# Substitutions in an antibody Fv against a UTRA domain

The target is a UTRA domain-containing protein from Streptomycetaceae.

Target sequence: MSINVTLAKESFTCGVPTEHESKTLKIGSAVPVIRYTRRHVAEDGRIVEVAFPIVRRGDTTVVEFDIPLD

Starting Fv, numbered sequentially along each chain: VH: EVQLQESGPSLVKPSQTLSLTCSVTGDSITSGYWNWIRKFPGNKLEYMGYIDKSGGTLYNPSLKSRISITRDTSKNQYYLQLNSVTTEDTATYYCARINPGEDESYWGQGTTLTVSS VL: DVLMTQTPLSLPVSLGDQASISCRSSQSFIDSNGDPLFEWYLQKPGQSPKLLIYKGSNRASGVPDRFSGSGSGTDFTLKISRVEAEDLGVYYCFQFGISSWTFGAGTKLELK

All structures and effects described here come from computational predictions of the binding interface, not from measurements.

## Mutant 1

This mutant has tryptophan in place of heavy-chain Tyr33, which packs on target Phe52, and valine in place of light-chain Phe29, which packs on target Ile54 and Arg56. It comes out behind the starting design in the prediction, so the start remains the incumbent, the best design so far. No reliable binding pose emerges. Valine may be too short to replace the ring, or tryptophan too bulky.

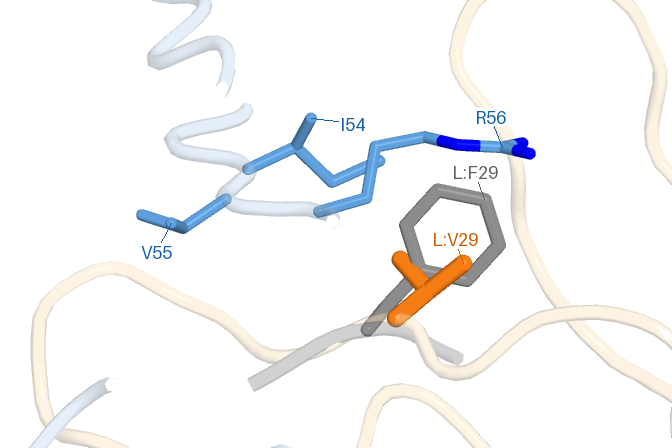
Valine in place of light-chain Phe29 near target Ile54, Val55 and Arg56, with the old side chain gray, the new one orange and the target blue. Here and below, any dashes link polar atoms that lie close in one sampled model; the text counts only contacts that most of the models share.

## Mutant 2

In light-chain CDR-L1, lysine goes in place of Asp31, which grazes target Pro53 and Val55, and asparagine in place of Gly34, whose backbone hydrogen-bonds to target Thr24. The pair is expected to reduce affinity, and the pose is uncertain. Reversing a charge or losing glycine's flexibility could unsettle the loop.

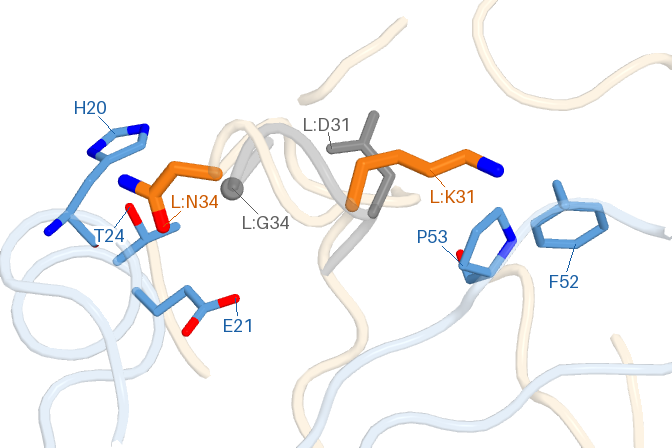
Light-chain Lys31 and Asn34, laid onto the earlier pose, near target His20, Thr24 and Pro53.

## Mutant 3

Phenylalanine stands in place of heavy-chain Tyr33, asparagine in place of light-chain Ile30, and proline in place of light-chain Gly34. Tyr33 touches target Phe52 and Gly34 bonds to target Thr24. Ile30 packs against target Glu21, Thr24, Leu25 and Val55, and pairs backbone to backbone with Val55.

The combination is predicted to be damaging, with no dependable pose. Polar asparagine probably suits the largely nonpolar site poorly, and proline restricts the backbone.

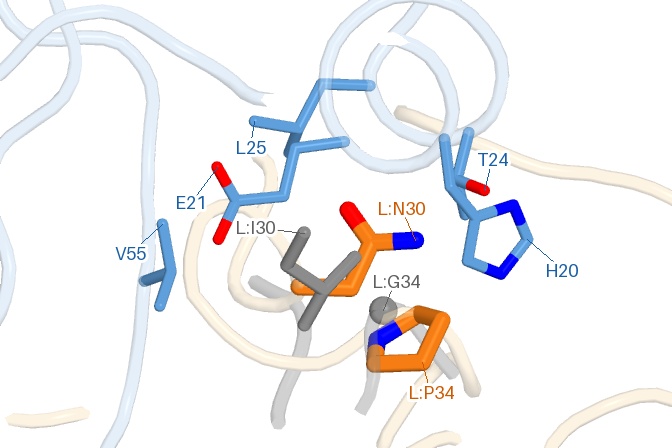
Light-chain Asn30 and Pro34, laid onto the earlier pose, beside target Thr24, Leu25 and Val55.

## Mutant 4

The only substitution is tyrosine in place of light-chain Phe29, against target Ile54 and Arg56. It comes out ahead in the prediction and becomes the incumbent.

Tyrosine keeps the same packing. Heavy-chain Ser54 gains contact with target Val48, while light-chain Gln27 stops packing on Arg56. A hydroxyl may suit the polar surroundings of arginine, but the contacts do not clearly explain the gain.

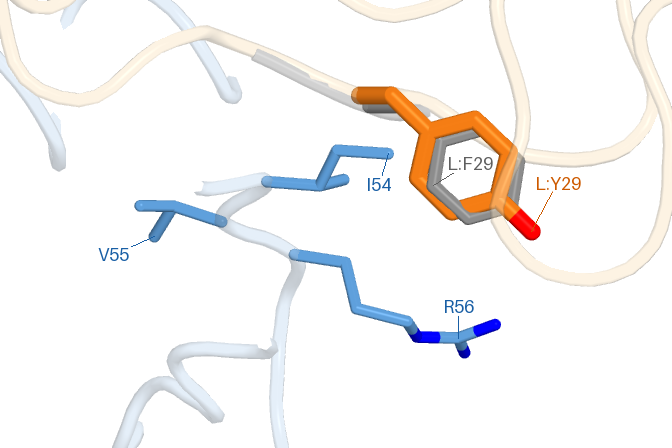
Tyrosine in place of light-chain Phe29 beside target Ile54, Val55 and Arg56.

## Mutant 5

The light chain takes tryptophan in place of Tyr29, leucine in place of Ile30 and of Phe96, and valine in place of Ile98. The first two old residues adjoin the target's Ile54–Arg56 strand; Phe96 packs on target Phe52, and Ile98 on target Tyr36 and Ile54.

Affinity is expected to fall sharply, and the complex cannot be placed reliably. Every replacement is hydrophobic, which suggests that shape matters too.

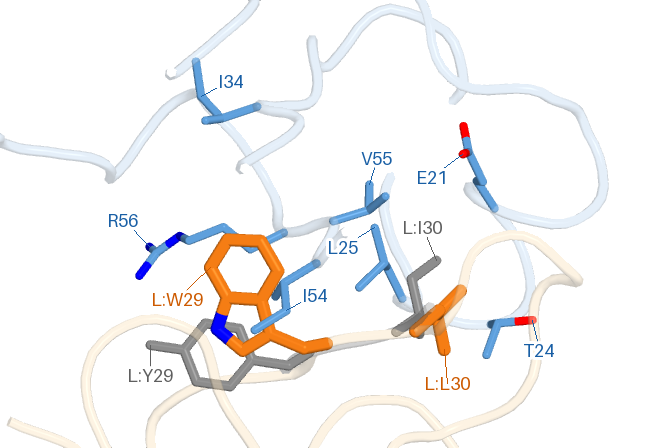
Light-chain Trp29 and Leu30, laid onto the earlier pose, near target Leu25, Ile54, Val55 and Arg56.

## Mutant 6

The heavy chain has serine in place of Gly56, which brushes target Val5 and His40, and lysine in place of Leu58, which brushes target Arg38. The light chain has methionine in place of Tyr29 (on target Ile54 and Arg56) and tryptophan in place of Phe96 (on target Phe52). The set is predicted to be tolerated, with no advantage, and the incumbent stays.

Met29 and Trp96 preserve the packing. Ser56 hydrogen-bonds to Arg38, and Lys58 forms a salt bridge with target Glu10 but sits near the like-charged Arg38. Heavy-chain Ser54 and Thr57 lose their hydrogen bonds, so gains and losses may cancel.

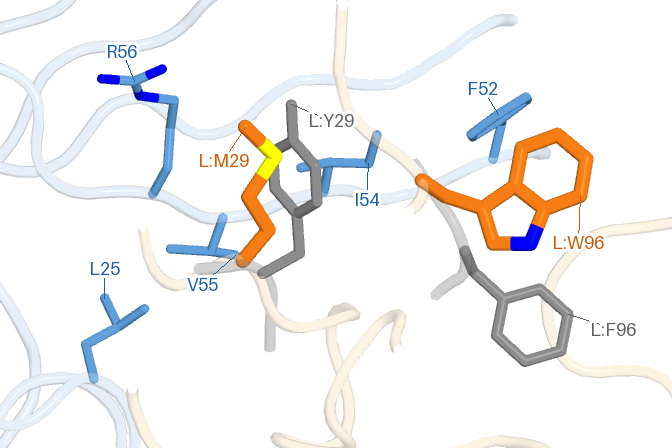
Light-chain Met29 and Trp96 near target Phe52, Ile54 and Arg56.

## Mutant 7

Here phenylalanine is in place of heavy-chain Gly56, tyrosine in place of light-chain Gly34, and threonine in place of light-chain Ile98. In the incumbent, Gly56 skims target Val5 and His40, Gly34 bonds to target His20 and Thr24, and Ile98 packs on target Tyr36 and Ile54.

The mutant falls far behind in the prediction, without a convincing pose. The rings may crowd spaces left by glycine, and threonine offers less nonpolar surface.

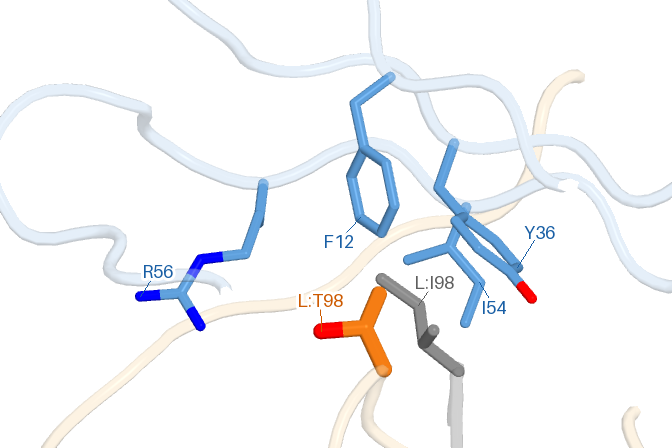
Threonine in place of light-chain Ile98 near target Phe12, Tyr36, Ile54 and Arg56.

## Mutant 8

Aspartate goes in place of heavy-chain Thr57, which makes a backbone hydrogen bond to target Arg38. This alone is predicted to be severely damaging, leaving the pose unresolved. An acid near arginine looks attractive, but a backbone bond does not mean the side chain points at that partner. Threonine may instead support the shape of CDR-H2.

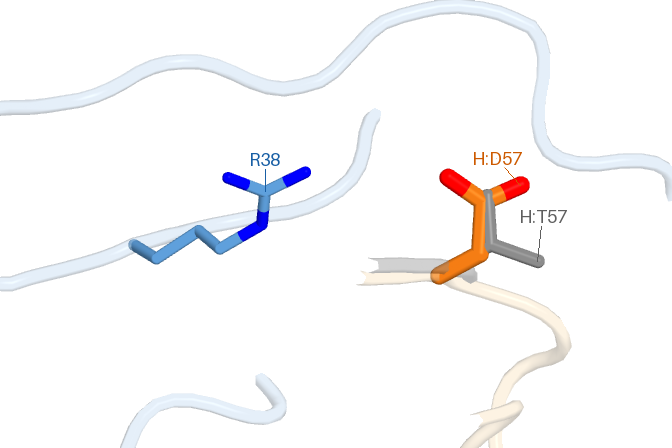
Aspartate in place of heavy-chain Thr57, laid onto the earlier pose, near target Arg38.

## Mutant 9

Serine in place of heavy-chain Gly56, at the fringe of target Val5 and His40, is now tried alone. It comes out level in the prediction and is not kept. Serine only grazes target Ala8, Arg38 and His40, perhaps being too small to add useful packing.

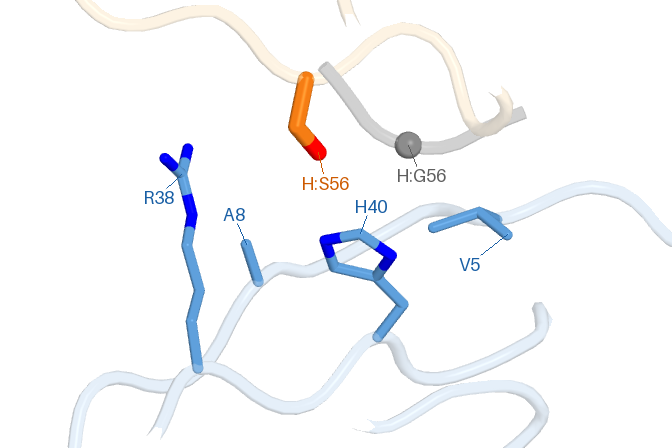
Serine in place of heavy-chain Gly56 near target Val5, Ala8, Arg38 and His40.

## Mutant 10

Glycine goes in place of heavy-chain Pro100, which packs on target Phe52, and alanine in place of light-chain Ser28, which lightly touches target Thr24, Leu25, Val55 and Arg56. Together they are expected to enhance affinity, and both are carried forward.

Gly100 makes no lasting contact, Ala28 remains peripheral, and heavy-chain Tyr33 leaves Phe52. Light-chain Ile98 now packs on Arg56, and light-chain Gln27 trades its hydrogen bond to Arg56 for packing. These shifts offer no clear explanation.

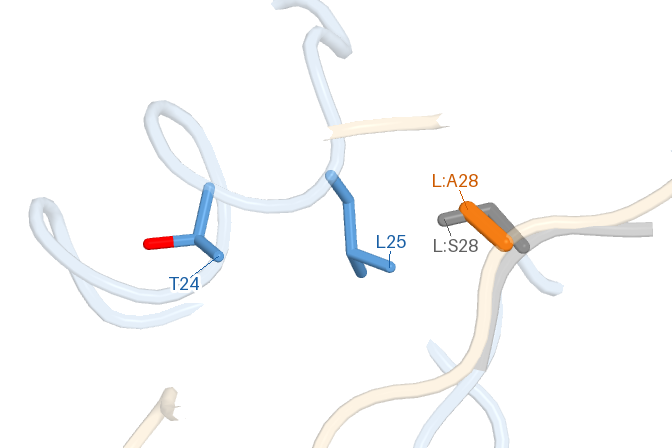
Alanine in place of light-chain Ser28 near target Thr24 and Leu25.

## Mutant 11

This mutant puts leucine in place of heavy-chain Gly56 and, in the light chain, valine in place of Ile30, methionine in place of Asp31, and threonine in place of Ile98. Gly56 and Asp31 hardly contact the target. Ile30 lies between the target's Glu21–Leu25 helix and Val55, and Ile98 meets target Phe12, Tyr36, Ile54 and Arg56. The result trails the incumbent in the prediction.

Leu56 packs on target Ala8 and Arg38, and Met31 stays marginal. Val30 loses Glu21, Thr98 loses Phe12 and Arg56, and light-chain Gly34 and Pro36 release target Thr24. The thinner light-chain contact probably outweighs the heavy-chain gain.

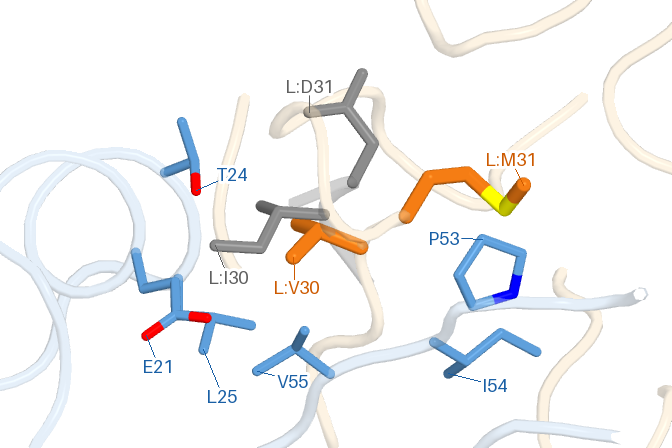
Light-chain Val30 and Met31 near target Glu21, Thr24, Pro53 and Val55.

## Mutant 12

The light chain has serine in place of the peripheral Ala28, leucine in place of Ile30 (on target Leu25, Val55 and their neighbors), and asparagine in place of Ser32 (on target Pro53). A large loss of affinity is expected, and no pose is trustworthy. Leucine, shared with mutant 5, is a plausible culprit because it branches differently from isoleucine, though it is never tested alone.

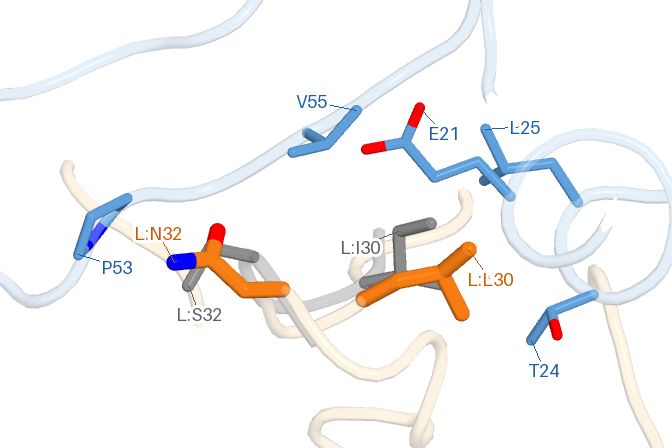
Light-chain Leu30 and Asn32, laid onto the earlier pose, near target Leu25, Pro53 and Val55.

## Mutant 13

Heavy-chain CDR-H2 receives isoleucine in place of Asp52 and tryptophan in place of Leu58, which just reach target His40 and Arg38, respectively. The prediction puts this mutant far behind.

Ile52 packs on target His40 and Glu49, and Trp58 on Arg38, while light-chain Leu37 loses target Phe52. New contacts need not be favorable: isoleucine may shield polar groups from water without offering hydrogen bonds.

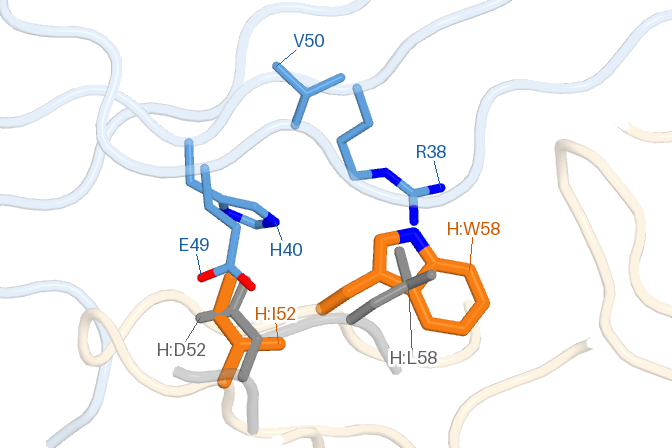
Heavy-chain Ile52 and Trp58 near target Arg38, His40 and Glu49.

## Mutant 14

Leucine goes in place of heavy-chain Tyr50, which has no persistent target contact, and asparagine in place of light-chain Ser32, on target Pro53. The pair is predicted to be neutral and is not kept. Leu50 stays clear of the target and Asn32 still packs on Pro53, making asparagine an unlikely sole cause of mutant 12's result.

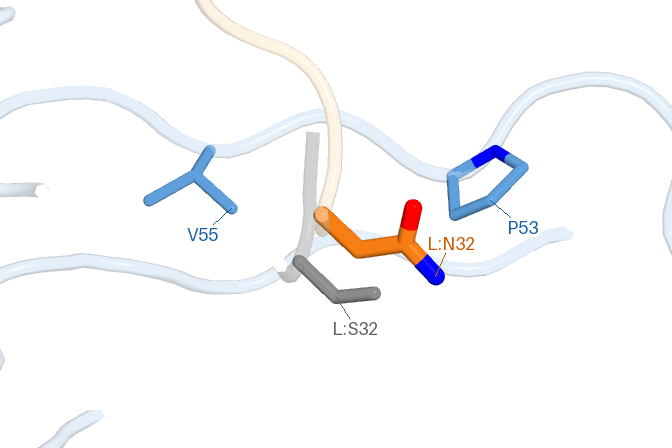
Asparagine in place of light-chain Ser32 near target Pro53 and Val55.

## Mutant 15

The heavy chain takes asparagine in place of Lys53, isoleucine in place of Gly56, and proline in place of Gly100, restoring the original residue. Of these old residues, only Gly56 even brushes the target. Asparagine also goes in place of light-chain Ser32, on target Pro53. The set is predicted to be advantageous and becomes the incumbent.

Asn53 hydrogen-bonds to target Glu49, and Ile56 packs on target Ala8, Arg38 and His40. Arg38 also gains a hydrogen bond from heavy-chain Tyr50 and a salt bridge with heavy-chain Asp52. Asn32 keeps Pro53, and Pro100 makes no stable contact. A better-fitting CDR-H2 is the likely reason, though no substitution is isolated.

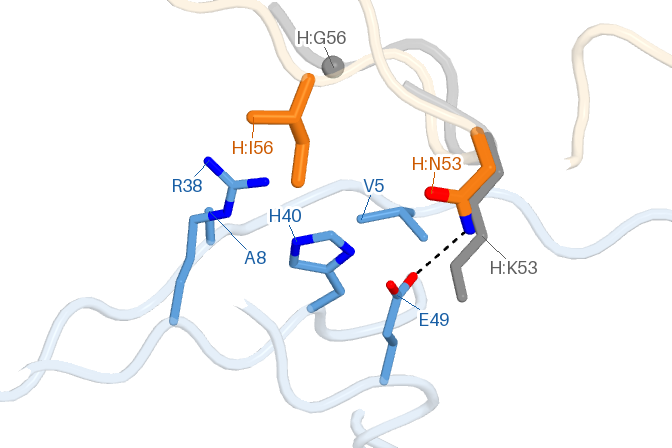
Heavy-chain Asn53 and Ile56, with the old binder laid onto the new pose, near target Ala8, Arg38, His40 and Glu49.

## Mutant 16

Isoleucine goes in place of heavy-chain Asn99, asparagine in place of heavy-chain Gly101, and leucine in place of light-chain Pro36. None of these positions holds a consistent target contact in the incumbent. The mutant comes out ahead in the prediction, and all three substitutions are kept.

Leu36 packs on target Thr24, the backbone of light-chain Gly34 bonds to target His20, and light-chain Ser72 meets target Lys26. A closer fit against the helix may explain the gain, although the heavy-chain substitutions, still out of contact, could act indirectly.

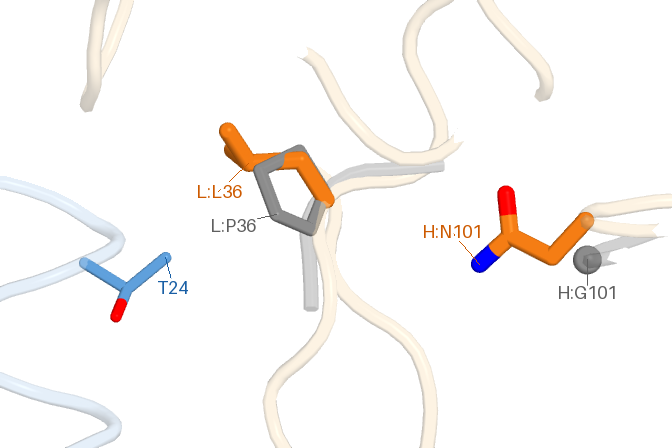
Light-chain Leu36 and heavy-chain Asn101, shown with target Thr24.

## The resulting design

Mutant 16 is the best overall, far ahead of the start in the prediction and with a confidently modelled interface. It differs from the start by heavy-chain Asn53, Ile56, Ile99 and Asn101, and light-chain Ala28, Tyr29, Asn32 and Leu36.

Final sequence: VH: EVQLQESGPSLVKPSQTLSLTCSVTGDSITSGYWNWIRKFPGNKLEYMGYIDNSGITLYNPSLKSRISITRDTSKNQYYLQLNSVTTEDTATYYCARIIPNEDESYWGQGTTLTVSS VL: DVLMTQTPLSLPVSLGDQASISCRSSQAYIDNNGDLLFEWYLQKPGQSPKLLIYKGSNRASGVPDRFSGSGSGTDFTLKISRVEAEDLGVYYCFQFGISSWTFGAGTKLELK

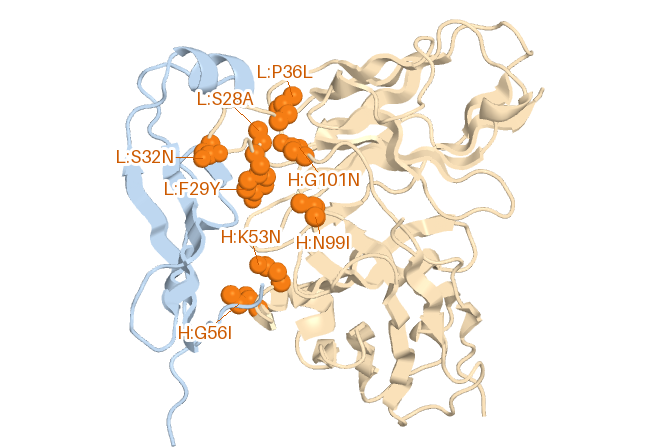
The whole final complex, with the target pale blue, the binder pale orange and side chains that differ from the start as orange spheres.

## What this target wants

In the light chain, the predictions favor tyrosine at 29 against target Ile54 and Arg56, isoleucine at 30 between the target helix and Val55, and isoleucine at 98 against target Phe12, Tyr36, Ile54 and Arg56. Glycine at 34 and leucine at 36 suit the helix at His20 and Thr24. Target Phe52 is met by aromatic rings, heavy-chain Tyr33 and light-chain Trp101.

In the heavy chain, the predictions favor polar partners for the target's polar patch: Tyr50 and Asp52 for Arg38, Asn53 for Glu49, and Ser54 for His40. Isoleucine at 56 adds packing on target Ala8 and His40.

The clearest thing to avoid is aspartate at heavy-chain 57. The predictions also disfavor combining heavy-chain Ile52 with Trp58, and every mutant that replaces light-chain Ile30, Gly34 or Ile98 falls behind, though always with other substitutions present.